The target is a YbaK/aminoacyl-tRNA synthetase-associated domain-containing protein from Rhodospirillales.

Target sequence: MPEAFYRLKAFLSERGTAFRLTEHAPEGRTDLASALRGHALADSAKSMVVQVRTPGQADRYFLAVVPGHRRVDFKRIEQITGGKKASLAPAQLAGELTGCVMGAVPPFSFHPDLTPLVDPDLFDRAQVVFNAARLECSIWLAGSDFAALAKPHAAAIAEAELVPA

Starting minibinder sequence: MEQLDRDVQEFDQKLEERGEKVARNNPGAAEQVNKMMAEFFRLMEEYIRSENDPAQRREKYRQLREVYRSFKAYVAEVERQQRRRRQ

Here is the predicted structure of the unmutated complex.
Amino acid sequence: MPEAFYRLKAFLSERGTAFRLTEHAPEGRTDLASALRGHALADSAKSMVVQVRTPGQADRYFLAVVPGHRRVDFKRIEQITGGKKASLAPAQLAGELTGCVMGAVPPFSFHPDLTPLVDPDLFDRAQVVFNAARLECSIWLAGSDFAALAKPHAAAIAEAELVPA
Amino acid sequence: MEQLDRDVQEFDQKLEERGEKVARNNPGAAEQVNKMMAEFFRLMEEYIRSENDPAQRREKYRQLREVYRSFKAYVAEVERQQRRRRQ
């Protein structure tokens, strides 16, 4: 049982945030996990660790959170952070920063060197669902509760949605 | 040490199940229930961290058991009060 699982549950309980746990087959891909759990892909919080490089400065790390049906806009992260080059962090380093295997990372940071950036498109959902630091376990939050927790870290970092044909 | 692990997993499962139910059914108890659950989860974090320290692991087990016992007593009292109101 990963330490991060209980860290997440403690974080939510400390804030009085009601949450529902569900167990399922291990799955790390957001689209497949959403299908397993039986909800819209747009209600998933997709979390990625982003490395931002600037010549002459130490690398910085951000937890980028977008709805499951959208992509992270790395250029937008560069603009918001003032960095030169944003890209996915190496998997080993992302694991060290999050305490999770990739695919299991929840949309909250508990590491001082990992700053959250949460897309506001997640603030208008009835529910938000994500893996709970385990590939086989997920948490469901009321969308308003997720928004209240995430608003201090709001950043418009999702790529513009393509117009459905 | 395997028995300690099974015990704490049972406490965790029962605490989560009863805690969610009691808080949902008794809004006035929700704050105290959440406080006890948070304490339990923080102790679980410490228990896992103590994997390679048997003395620390036994001490965290003792603390988890005590919090769980306190939680059970509190929830039983809340449920008892709820039952009396329905009668």

All structures and outcomes described here were computed, and none was measured.

## Candidate 1

Q9->S + E45->D came out behind the starting design in the prediction. In the binder's first helix, Q9 had only grazed target M1 and Y6, and serine made no lasting contact. In the second helix, E45 had rested against target E3 and R7. The shorter aspartate kept the salt bridge to R7 but gave up that packing, and binder R49 lost its salt bridge to target E3. The starting design remained the parent sequence.

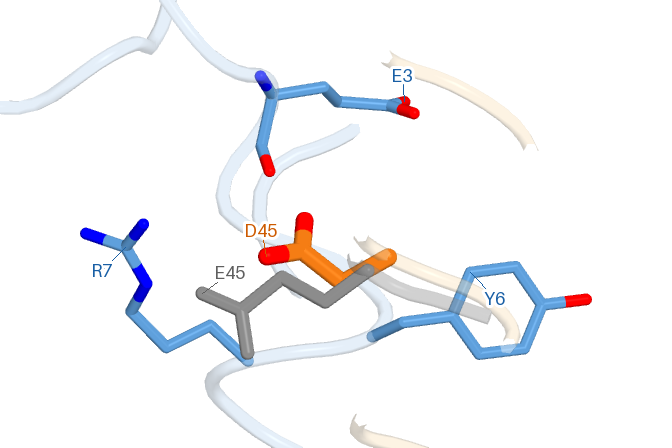
E45->D near target E3, Y6 and R7, with the old side chain in gray, the new one in orange and target residues in blue. Throughout, dashed lines are the polar contacts of just the one model drawn; the text counts only contacts that most of the models share.

## Candidate 2

With M44->F + R49->K, the design again finished behind in the prediction. Phenylalanine lay against target Y6, as methionine had. Lysine touched target E3 without forming arginine's salt bridge, yet stayed close to the like-charged target R7. It may have kept the electrostatic cost of this position while losing the benefit.

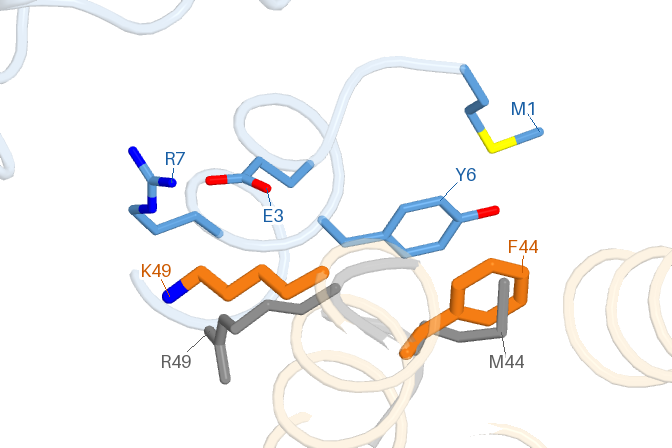
R49->K and M44->F beside target M1, E3, Y6 and R7.

## Candidate 3

F41->Q + M44->F came out far behind in the prediction, and the binder could not be placed reliably. Binder F41 had covered target Y6, K9, A10 and S13, a stretch spanning two turns of helix. Glutamine offers no comparable flat, nonpolar face, a plausible cause, although M44->F may have contributed.

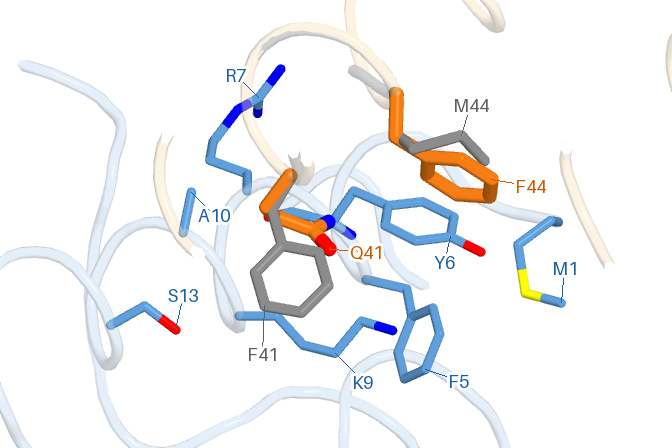
F41->Q and M44->F laid onto the earlier design's pose, near target Y6, K9, A10 and S13.

## Candidate 4

The prediction put Q9->E + E45->R + I48->E far behind, with no dependable binding arrangement. Binder E45 had paired with target R7, and I48 had sat against target M1, E3 and Y6. Judging from those old contacts, the changes would set arginine beside arginine and glutamate beside glutamate, so repulsion is a reasonable suspect.

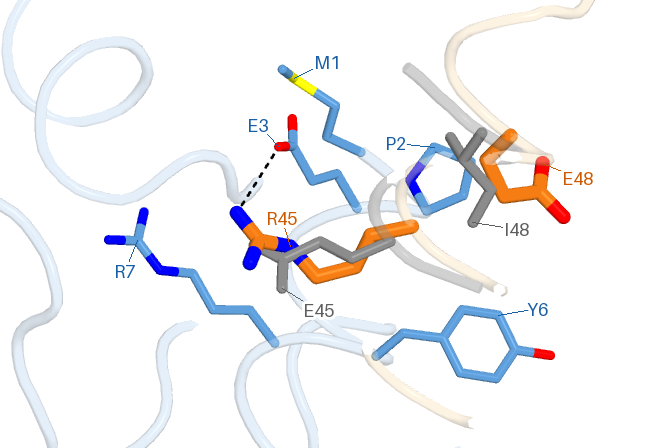
E45->R and I48->E with target M1, P2, E3, Y6 and R7.

## Candidate 5

F41->V + R49->N also landed far behind in the prediction, leaving the binder's position uncertain. Valine is hydrophobic, but probably too small to span the target surface from Y6 to S13 as the ring had. Neutral asparagine, meanwhile, could not replace the salt bridge from binder R49 to target E3.

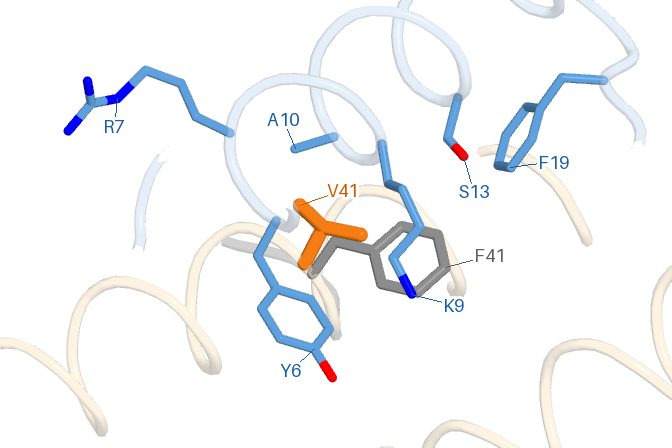
F41->V laid onto the earlier design's pose, facing target Y6, K9, A10 and S13.

## Candidate 6

For A38->N + M44->L, the result was far behind in the prediction, again without a trustworthy model of the complex. Binder A38 had nestled against target S13 and E14, where a larger side chain may hold the helices apart. Branched leucine might also fit target Y6 less well than flexible methionine. The two effects could not be separated.

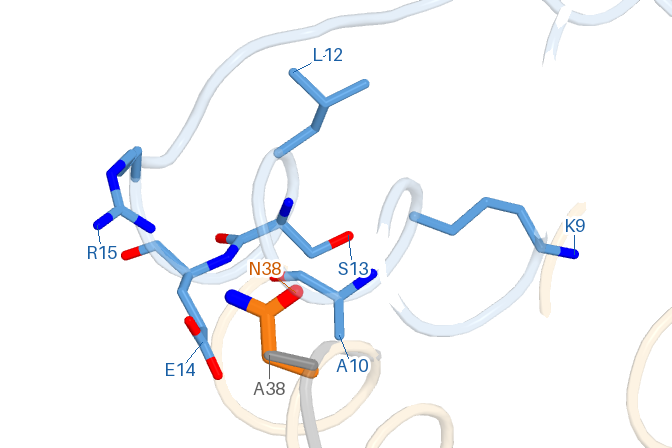
A38->N laid onto the earlier design's pose, near target A10, S13 and E14.

## Candidate 7

Q9->R + D12->S + E45->D came out far behind in the prediction. Binder D12 had leaned on target Y6, hydrogen-bonded to it and formed a salt bridge with target K9. Serine merely brushed both, and the new arginine found no stable partner. D45 behaved as in candidate 1, so the larger setback may reflect the loss of D12's polar contacts.

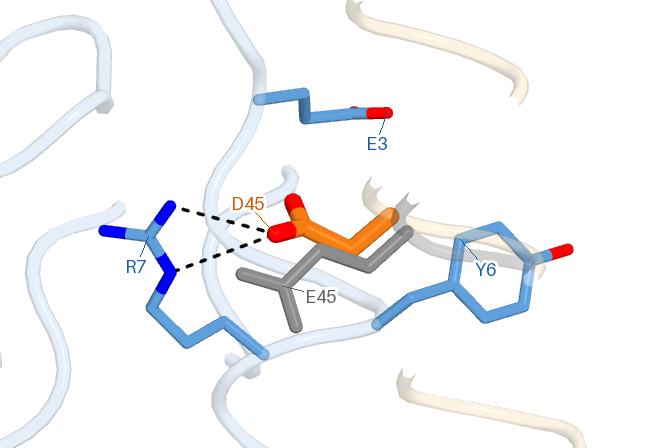
E45->D next to target E3, Y6 and R7.

## Candidate 8

D12->E + E45->L left the design behind in the prediction. Glutamate preserved the contacts of binder D12 with target Y6 and K9. Leucine lay across target E3, Y6 and R7, removing an acid from beside E3 but sacrificing the salt bridge to R7. Binder E16, R42 and I48 also lost packing against target K9, A10 and E3, respectively, hinting at a poorer overall fit.

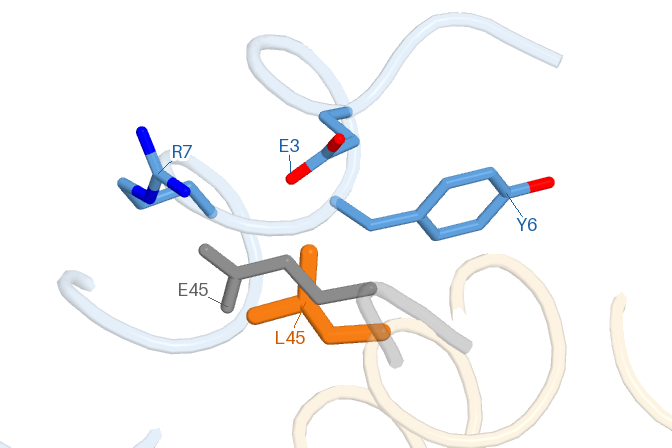
E45->L against target E3, Y6 and R7.

## Candidate 9

E20->A + N34->H came out ahead in the prediction and became the parent sequence. Binder position 20 made no persistent target contact in either form, and histidine met target G16, in the loop after the target helix, just as asparagine had. Elsewhere, binder E45 picked up target Y6 while binder E16 slipped off target K9. These small shifts do not clearly explain the gain.

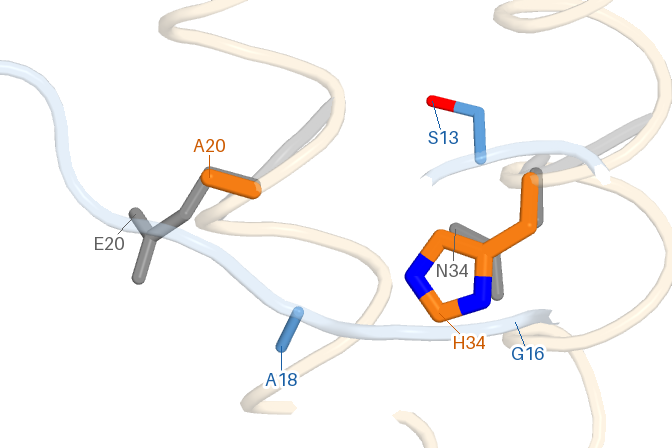
N34->H and E20->A, with target S13, G16 and A18.

## Candidate 10

The prediction placed E39->A + F41->Y + E45->I ahead, and all three changes were carried forward. Binder position 39 stayed out of the interface, while tyrosine retained the ring's contacts with target Y6, K9, A10 and S13. Isoleucine covered target E3, Y6 and R7, giving up the salt bridge to R7 but ending the charge conflict with E3. Binder V8, M44 and Y47 also reached target M1.

Charged side chains have nonpolar stems, which may explain how isoleucine suited this spot. Leucine had appeared here in a losing candidate, however, so side-chain shape or the accompanying changes probably mattered too.

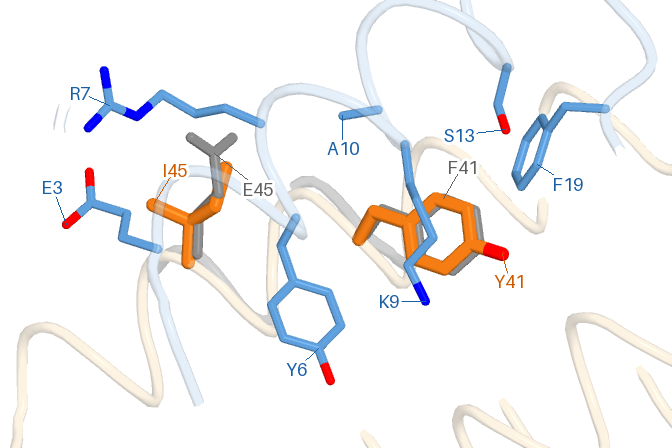
F41->Y and E45->I along target E3, Y6, R7, K9, A10 and S13.

## Candidate 11

H34->N + A38->H + I45->E fell far behind the new parent sequence in the prediction. Asparagine only skimmed target S13 and G16. Histidine at 38 added packing and a backbone hydrogen bond with target A10, but binder R42 lost its salt bridge to target E14. Glutamate restored both the attraction to target R7 and the conflict with E3. The new polar bonds did not rescue the design, perhaps because histidine crowded a space suited to alanine.

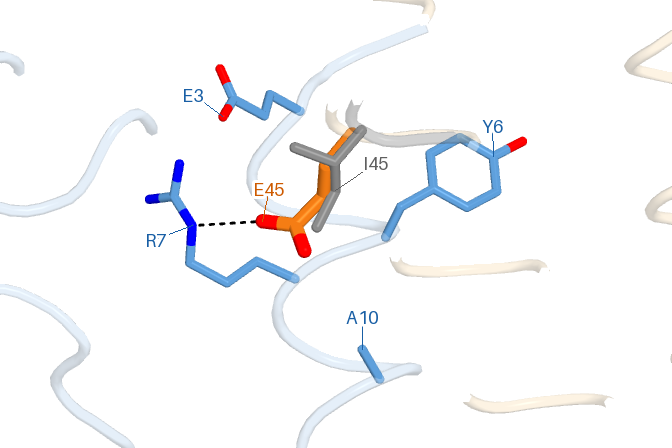
I45->E among target E3, Y6, R7 and A10.

## Candidate 12

V8->I + R57->K came out about level in the prediction, and the parent sequence was kept. Binder V8 had touched target M1, and R57, in the third helix, had just grazed it. Neither replacement held a contact, suggesting that these touches at the target's N-terminus contributed little.

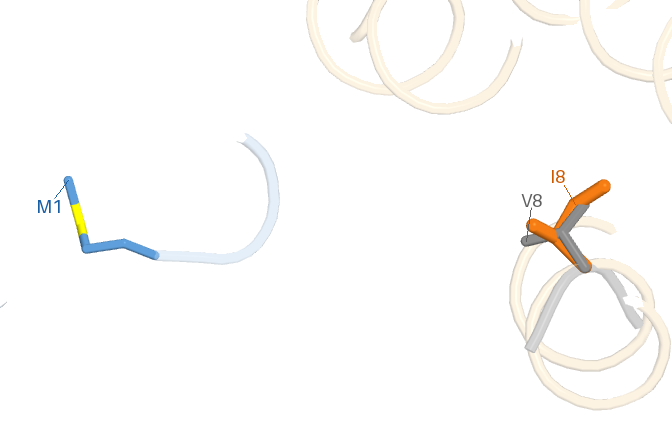
V8->I near target M1.

## Candidate 13

With A38->D + I48->M, the design came out far behind in the prediction. Aspartate still met target S13 and E14, but brought a negative charge next to E14. Methionine kept isoleucine's contacts and extended to target P2, while binder V8 and M44 lost target M1 and Y41 lost target Y6. Every replacement for A38 had now appeared in a large setback, consistent with a need for a small residue, though none was tested alone.

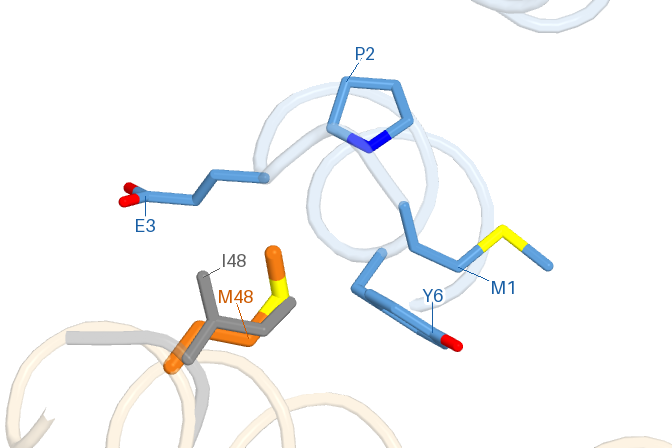
I48->M against target M1, P2, E3 and Y6.

## Candidate 14

D12->N + M37->L + R42->K ended up behind in the prediction. Asparagine lost the aspartate's hydrogen bond to target Y6 and its salt bridge to target K9, although binder E16 took up a bridge to K9 and left target L21. Leucine, like methionine, hardly reached target S13, and lysine preserved the salt bridge to target E14. The loss of D12 was the likeliest cause.

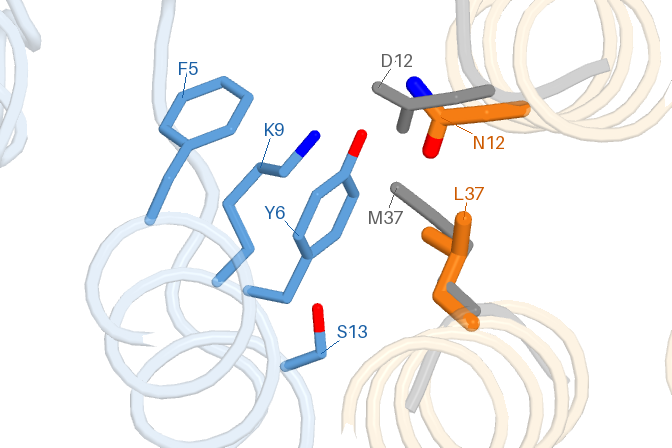
D12->N and M37->L near target F5, Y6, K9 and S13.

## Candidate 15

E16->T + I48->V came out ahead in the prediction and became the parent sequence. Binder E16 had touched target L21, whereas threonine met both F19 and L21, a hydrophobic patch that plausibly suits its methyl group better than a carboxylate. The smaller valine released target M1 but kept E3 and Y6.

The gain came even though binder D12 and Y41 lost their contacts with target Y6, including D12's hydrogen bond, and binder R42 moved near the like-charged target R7. Neither change could be credited alone.

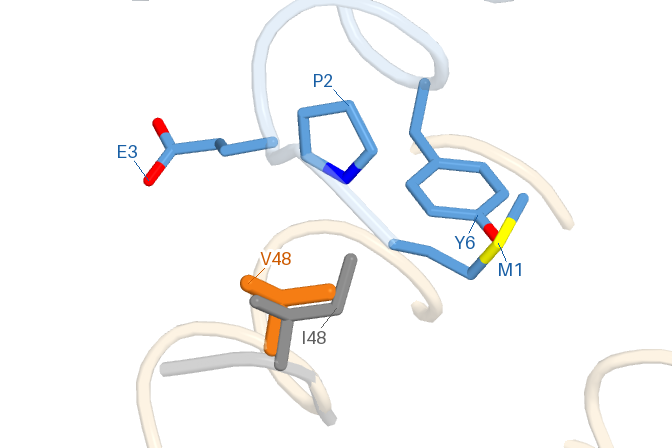
I48->V beside target M1, P2, E3 and Y6.

## Candidate 16

Neither ahead nor behind in the prediction, H34->N + R42->K was not adopted. Asparagine maintained the contact with target G16. Lysine kept the salt bridge to target E14, no longer touching A10 but also avoiding R7. Either basic residue seemed able to serve at 42, and histidine at 34 appeared dispensable in this background.

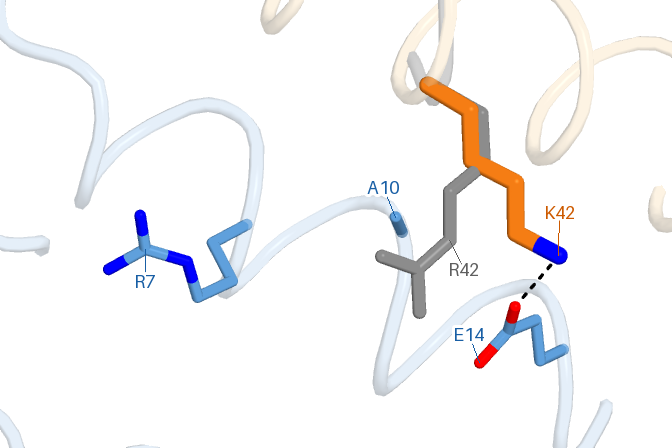
R42->K with target R7, A10 and E14.

## Candidate 17

The prediction put H34->E + Y41->W behind the parent sequence. Glutamate still touched target G16, and tryptophan covered target K9, A10, S13 and F19, as tyrosine had. However, binder T16 lost target F19 and binder R42 lost target A10. The bulkier ring may have disturbed its neighbors, although the added charge at 34 could share the blame.

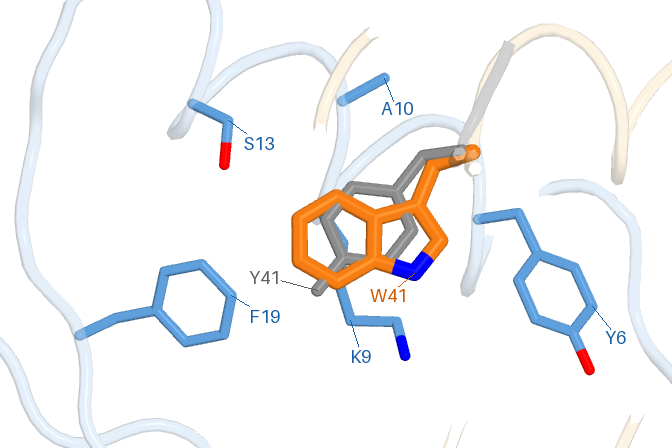
Y41->W facing target Y6, K9, A10, S13 and F19.

## Candidate 18

Q9->H + M37->L finished roughly level in the prediction and was not carried forward. Histidine touched target M1 as glutamine had, and leucine remained at the fringe of target S13. Binder D12 regained its hydrogen bond to target Y6 without evident benefit. Since M37->L and R42->K had each now appeared in a neutral candidate, suspicion for candidate 14 rested more firmly on D12->N, albeit in a different parent sequence.

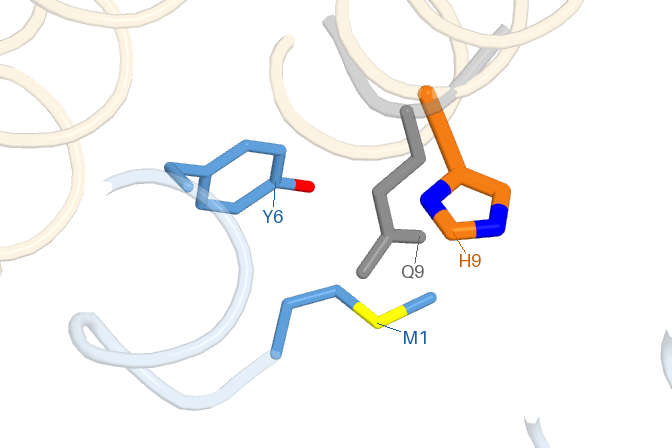
Q9->H near target M1 and Y6.

## The resulting design

Candidate 15 was the best overall, coming out far ahead of the starting design in the prediction, with a confidently modelled interface. It carried E16->T + E20->A + N34->H + E39->A + F41->Y + E45->I + I48->V.

Final sequence: MEQLDRDVQEFDQKLTERGAKVARNNPGAAEQVHKMMAAFYRLMIEYVRSENDPAQRREKYRQLREVYRSFKAYVAEVERQQRRRRQ

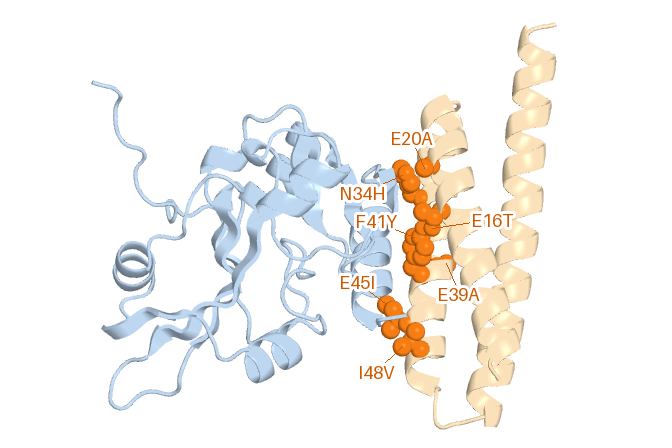
The whole final complex, with the target in pale blue, the binder in pale orange and side chains that differ from the start as orange spheres.

## What the predictions favor

The predictions favored a binder whose second helix lay along the target's N-terminal helix, though most preferences were inferred from changes made together. At the center, binder position 41 did best with phenylalanine or tyrosine over target K9, A10 and S13, and position 38 with alanine against S13 and E14. Methionine at 44 on target Y6, isoleucine at 45 across E3, Y6 and R7, and a compact valine at 48 on E3 and Y6 continued this largely nonpolar face. Threonine at 16 extended it to target F19 and L21.

Around that face, the models favored complementary charges: aspartate at binder position 12 for target K9, arginine or lysine at 42 for E14, and arginine at 49 for E3. Binder positions 8, 9, 37 and 57 tolerated the modest changes tried in neutral candidates, and 34 accepted histidine or asparagine.

The predictions argued against enlarging position 38, removing the ring at 41 or expanding it to tryptophan, replacing M44 or R49, and neutralizing position 12. They also disfavored acids at 38 and 48, beside target E14 and E3, and either charge at 45, where the target presents E3 and R7 side by side.